The target is a DUF2218 domain-containing protein from Betaproteobacteria.

Target sequence: MRTSTAILTTPDASRHLFKLCKHFARKIPVEFDERHGEIRFPFGVCRLAATADAMELHCEAGDDAGLARLQDVIGSHVELVTRSTTLLSPVWQPAP

Starting minibinder: MSEALKKEDRVYRLAVDVAEEVLKKNGIEYDPISTSPKMMKIFEIVYDLIYMAANGEISEEQLLEYFEKNFAEVKPEFQ

Modelled complex:
Amino acid sequence: MRTSTAILTTPDASRHLFKLCKHFARKIPVEFDERHGEIRFPFGVCRLAATADAMELHCEAGDDAGLARLQDVIGSHVELVTRSTTLLSPVWQPAP
Amino acid sequence: MSEALKKEDRVYRLAVDVAEEVLKKNGIEYDPISTSPKMMKIFEIVYDLIYMAANGEISEEQLLEYFEKNFAEVKPEFQ
């Protein structure tokens, strides 16, 4: 199991989490509320958490290729939903 | 769900519906996990326009004008 995390400083974490989850929920399994989300891709899972000042992203996949694809998809969509306010781009780190 | 997030949910649902329609008219199947540049650009333009209109930054008439300017073959689904 390969994992990575990113933390995005933003006062709008709940809003961004909601947009991301709504976007994917049209076609793939997603469970979410104002503070947490889980997006189940065919190649991995992304879990989201929103606090007052940050959105936390945790990605896990079965191999390096799946993790890289997940990071690419999540990263580009985070940029998509945040560009109208303050563009955010995840910086992925290996999970402990 | 907070009142602000209820409005955001409704606006975003509309934005996704419109973007999917624009993709369809451009011969592109909506695939939420794709990072294709053409698909992503259409999402960017549509999301920006819908969000601006929902926040009162542009009128419905301006929204339609921007759609015609950006998507000559697409008719907005707001009416």

Every structure and outcome here is computed, and none has been measured.

We begin with D17R+E44K, which ranks level with the starting design, our baseline. Both binder residues give up salt bridges, D17 with target R26 and E44 with target R83. The new K44 still lies against R83 and reaches target L80, which may offset those losses. We keep neither change.

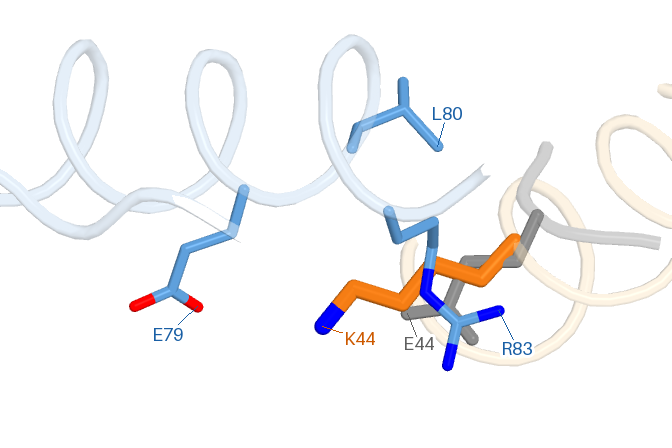
E44K beside target E79, L80 and R83, with the old side chain gray, the new one orange and target residues blue. Each close-up shows one of several predicted models, with close polar atoms joined by dashes; the text follows the consensus of the predictions, so the two can differ.

S34E also makes no real difference in silico. The binder's loop serine only grazes target H77, while the glutamate pairs with target R69. An extra salt bridge need not improve a design, and the baseline stays.

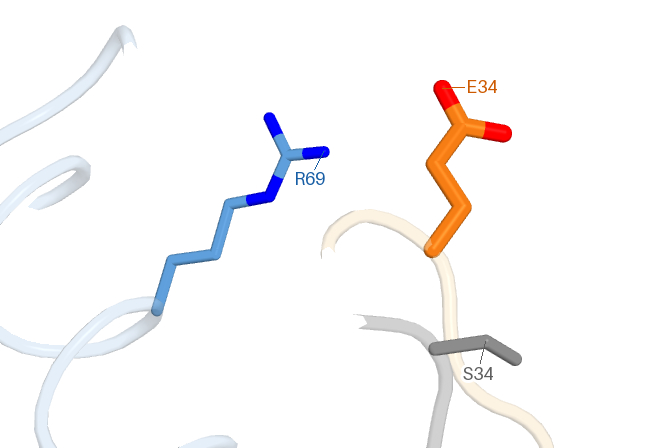
S34E with target R69.

L5V+Y51L ranks worse. Binder L5, in the first helix, rests against target S14, R15, F18 and E34, whereas Y51, in the second, hardly reaches the target. The variant cannot be placed reliably, and we cannot blame either change alone.

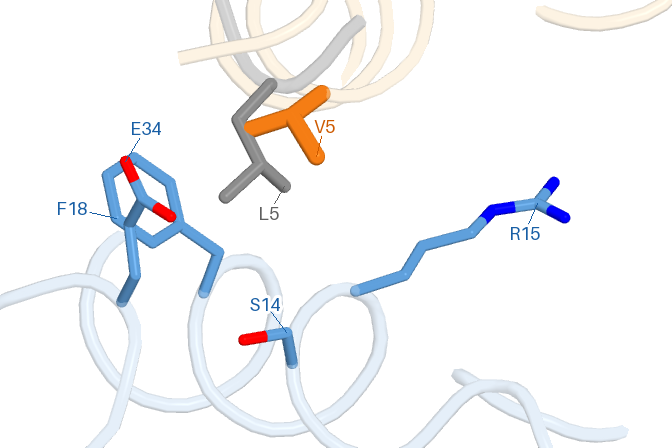
L5V laid onto the earlier pose, near target S14, R15, F18 and E34.

With E20S+I33V, we get a design expected to be a weaker binder. In the baseline, binder E20 pairs with target R26, and the loop residue I33 sits against target F24 and F41. Losing either the charge or some hydrophobic bulk could matter, though the new pose is uncertain.

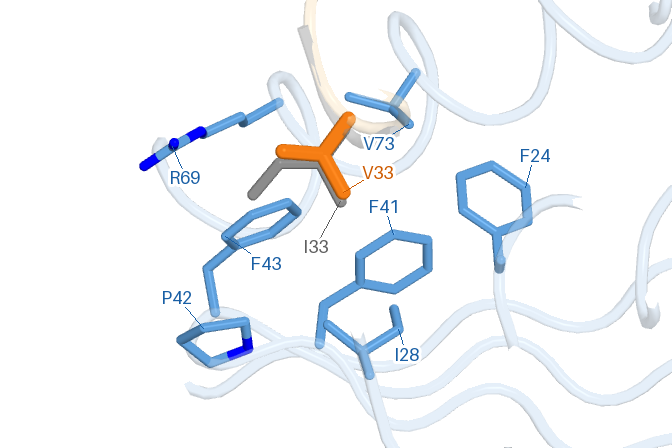
I33V among target F24, I28, F41, F43 and V73.

Y12Q underperforms in silico. The tyrosine, on the binder's first helix, lies against target K19. Glutamine offers less nonpolar surface, which may leave that patch poorly covered, but there is no dependable pose to confirm it.

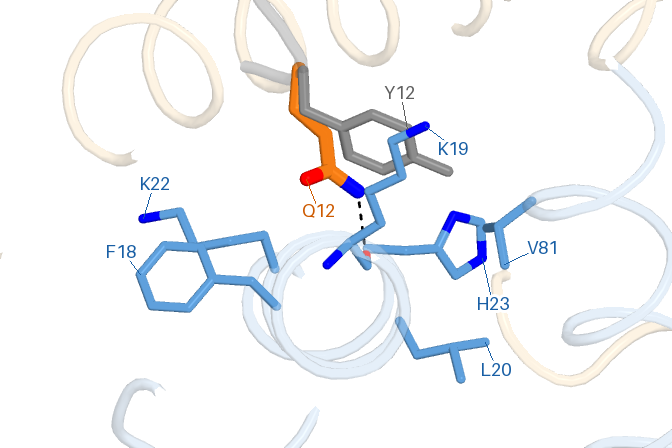
Y12Q near target F18, K19, K22 and H23.

P32K+E44H is less likely to bind, by the model. Binder P32 nestles against target H23, F24 and K27, and its backbone hydrogen-bonds to target H23 and H77. Replacing proline may loosen the loop, while histidine removes the acid facing target R83. The variant's contacts remain unresolved.

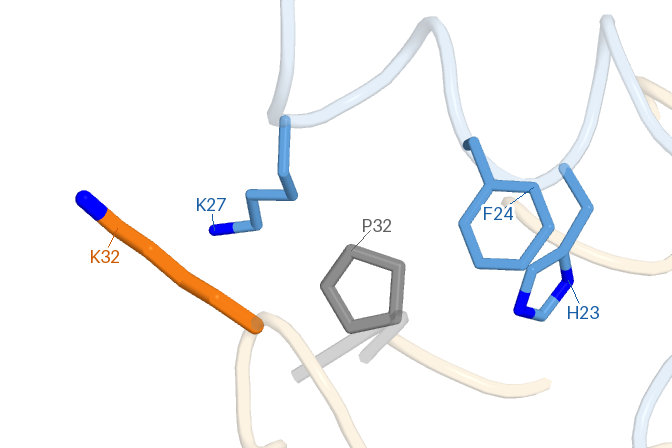
P32K laid onto the earlier pose, with target H23, F24 and K27.

Y12R+I33K is inferior by the score. It puts positive charges where the binder's tyrosine meets target K19 and its isoleucine meets target F24 and F41. Repulsion and the cost of burying a charge are both plausible, although no clear pose emerges.

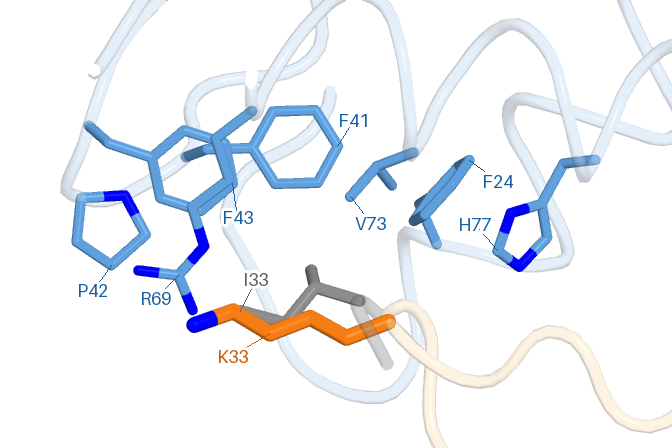
I33K among target F24, F41, F43 and V73.

D48E outperforms the baseline in silico by a wide margin. This second-helix residue trades a salt bridge with target R83 for packing against target S84. Elsewhere, binder Y12 gains contact with target F18 and K22, while binder E8 loses its bridge to target K19. The extra methylene may let the binder settle differently, but the contacts do not readily explain so large a gain. This becomes the baseline.

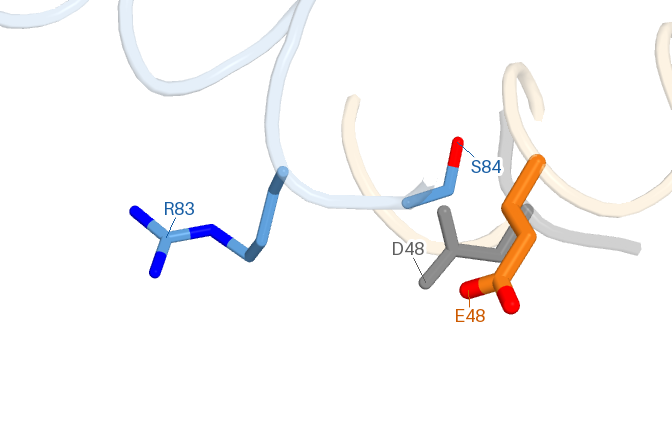
D48E with target R83 and S84.

D9R+E44D ranks far worse. Binder D9 touches target F18 and pairs with target K22, so arginine would set like charges together. Shortening binder E44 could also pull it away from target L80 and R83. Both ideas are inferences, as the variant has no trustworthy pose.

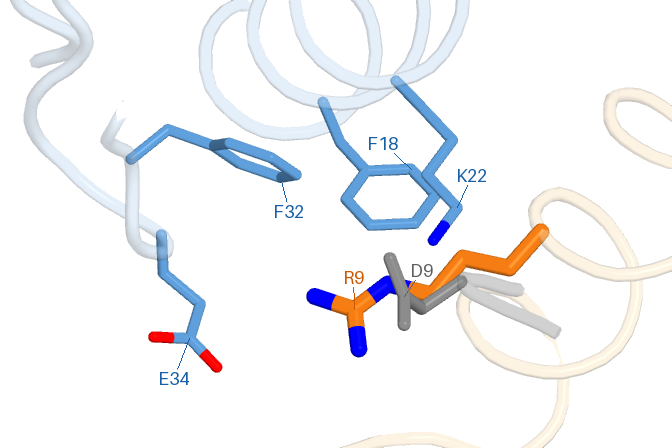
D9R near target F18, K22, F32 and E34.

R13D is expected to be a much weaker binder. That is surprising, because binder R13 sits near the like charge of target R26, where an acid would seem welcome. The variant cannot be positioned with confidence, and the old contacts leave the result unexplained.

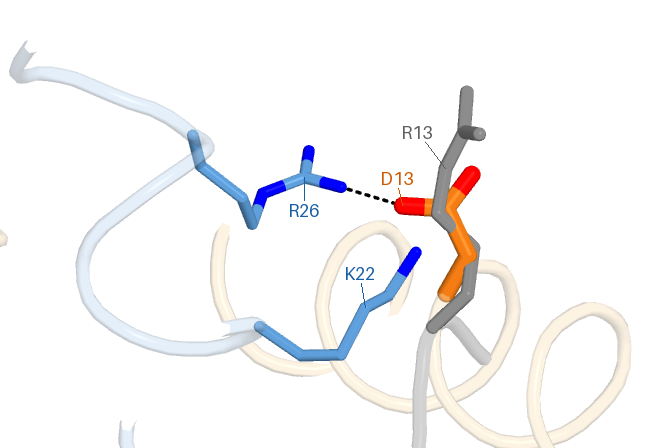
R13D with target K22 and R26.

Next is D9V+E20Q, which underperforms in silico. Valine loses the packing on target F18 and only brushes target K22, while glutamine holds target R26 by a hydrogen bond. Two salt bridges to this basic surface are gone, a likely cause, so the baseline stands.

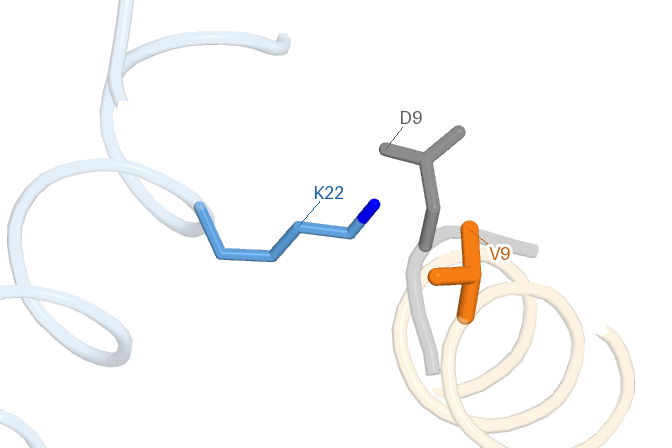
D9V beside target K22, with the old binder laid onto the new pose.

F43K+Y51E ranks better. Binder K43 keeps the phenylalanine's packing against target H23 and L80 and adds a hydrogen bond to target H77, a fitting role for a long aliphatic chain with a polar tip. Binder position 51 moves from touching target K19 to hydrogen-bonding with target S84. Either change could supply the gain, and both are carried forward.

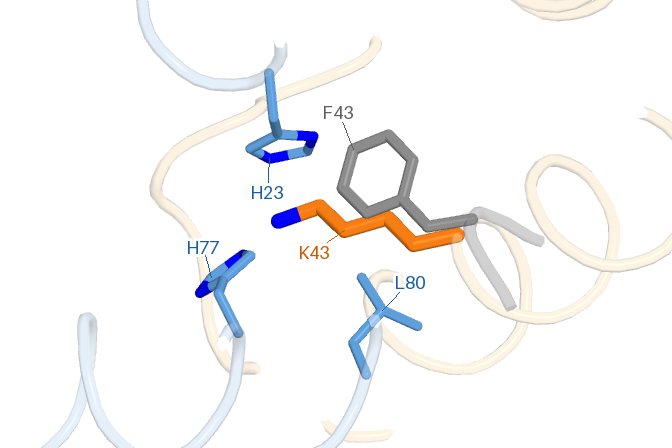
F43K with target H23, H77 and L80.

By the model, D17R+K43M is far less likely to bind. Methionine keeps the packing but cannot replace the lysine's hydrogen bond to target H77, and arginine again forfeits the bridge to target R26. Since D17R is tolerated alongside E44K, suspicion falls on K43M, though that earlier design has a different background.

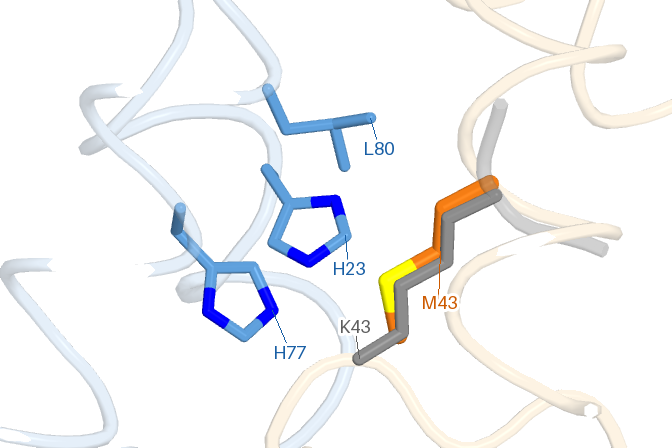
K43M with target H23, H77 and L80.

L5W leaves the ranking essentially unchanged. In this baseline, binder L5 has no consistent partner, whereas tryptophan reaches target S14, R15 and E34. The added contact brings no predicted benefit, so leucine stays.

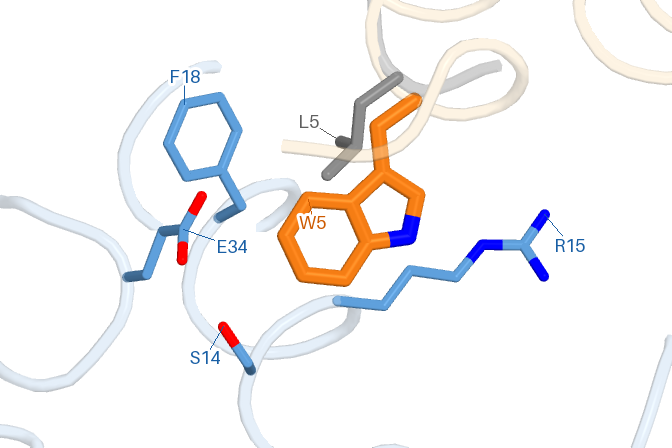
L5W near target S14, R15, F18 and E34.

I33L ties with the baseline in silico. The binder's isoleucine contacts target I28, F41, F43 and V73, and leucine exchanges the latter two for target F24 and K27. This largely hydrophobic patch seems to accept either shape, and we retain isoleucine.

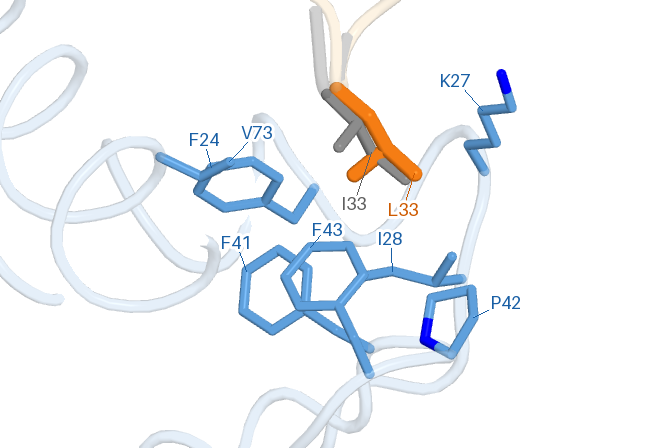
I33L among target F24, K27, I28, F41, F43 and V73.

D9E+R13W comes out inferior by the score. Glutamate preserves the salt bridge to target K22, and tryptophan lies across target K22 and R26. However, binder Y12 loses touch with R26, and binder Y47 loses its hydrogen bond to target H23. The larger side chains may disturb the fit, and neither is kept.

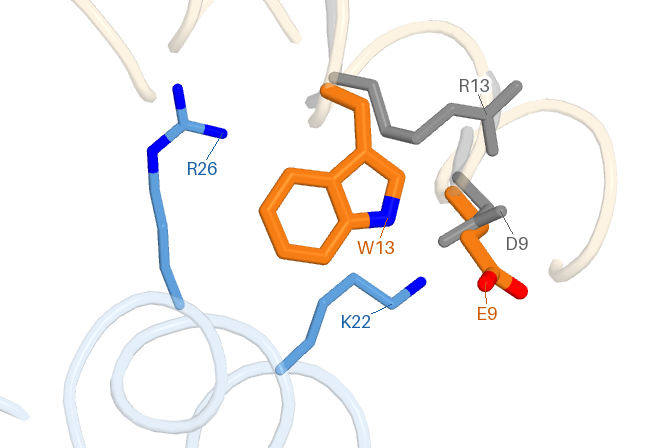
D9E+R13W with target K22 and R26.

E8L+Y12Q is expected to be a much stronger binder. Leucine replaces salt bridges to target R15 and K19 with packing against both residues and target F18. Glutamine gives up the tyrosine's contact with target R26, but lies against target K19 and K22 and hydrogen-bonds to the K19 backbone. Recall that Y12Q alone ranks worse in the starting design. Leucine may supply the nonpolar surface that glutamine lacks, but E8L is never tested alone, and the background has changed too. We keep both.

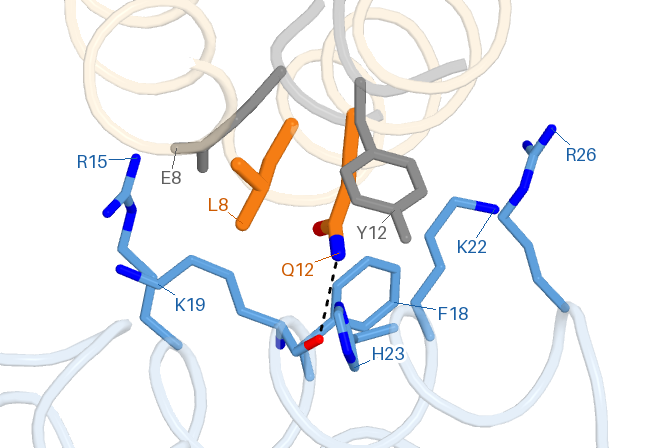
E8L+Y12Q among target R15, F18, K19, K22, H23 and R26.

The best design overall carries E8L+Y12Q+F43K+D48E+Y51E. It ranks far better than the start and has a confidently predicted interface, in which binder E51 now pairs with target R15 and K19, the former partners of binder E8.

Its sequence: MSEALKKLDRVQRLAVDVAEEVLKKNGIEYDPISTSPKMMKIKEIVYELIEMAANGEISEEQLLEYFEKNFAEVKPEFQ

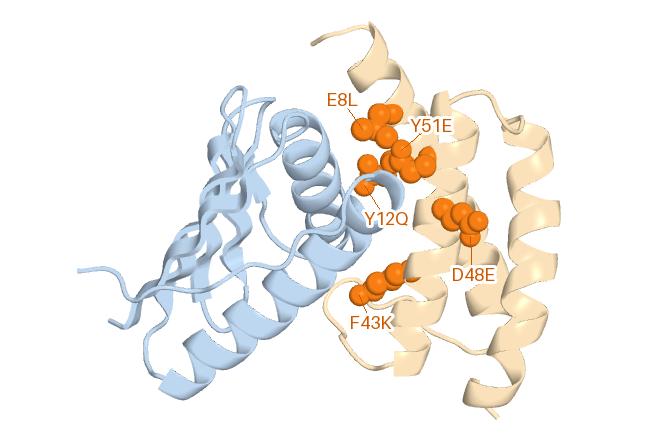
The whole final complex, with the target pale blue, the binder pale orange and side chains that differ from the start as orange spheres.

So what does this target want? On the binder's first helix, the predictions favor leucine at 8 together with glutamine at 12, covering the patch around target F18 and K19. They also favor keeping the set of acids at 9, 17 and 20, which face target K22 and R26. In the binder's loop, they favor proline at 32 beside the target's histidines, and isoleucine or leucine at 33 against its aromatic patch.

On the binder's second helix, the preferred design has lysine at 43 to pack and hydrogen-bond, along with glutamate at 51. Binder M40, E44 and Y47 cover target L80, and Y47 also hydrogen-bonds to target H23. Glutamate over aspartate at 48 is the one gain traced to a single change, even though that residue shows no steady contact in the final complex.

The predictions argue against aspartate at binder position 13 and, with less certainty because the changes come in pairs, against removing the acid at 9, placing lysine at 32 or 33, shrinking 33 or using methionine at 43. Matching charges is an incomplete guide here, since the target's lysines and arginines also offer long side chains to pack against.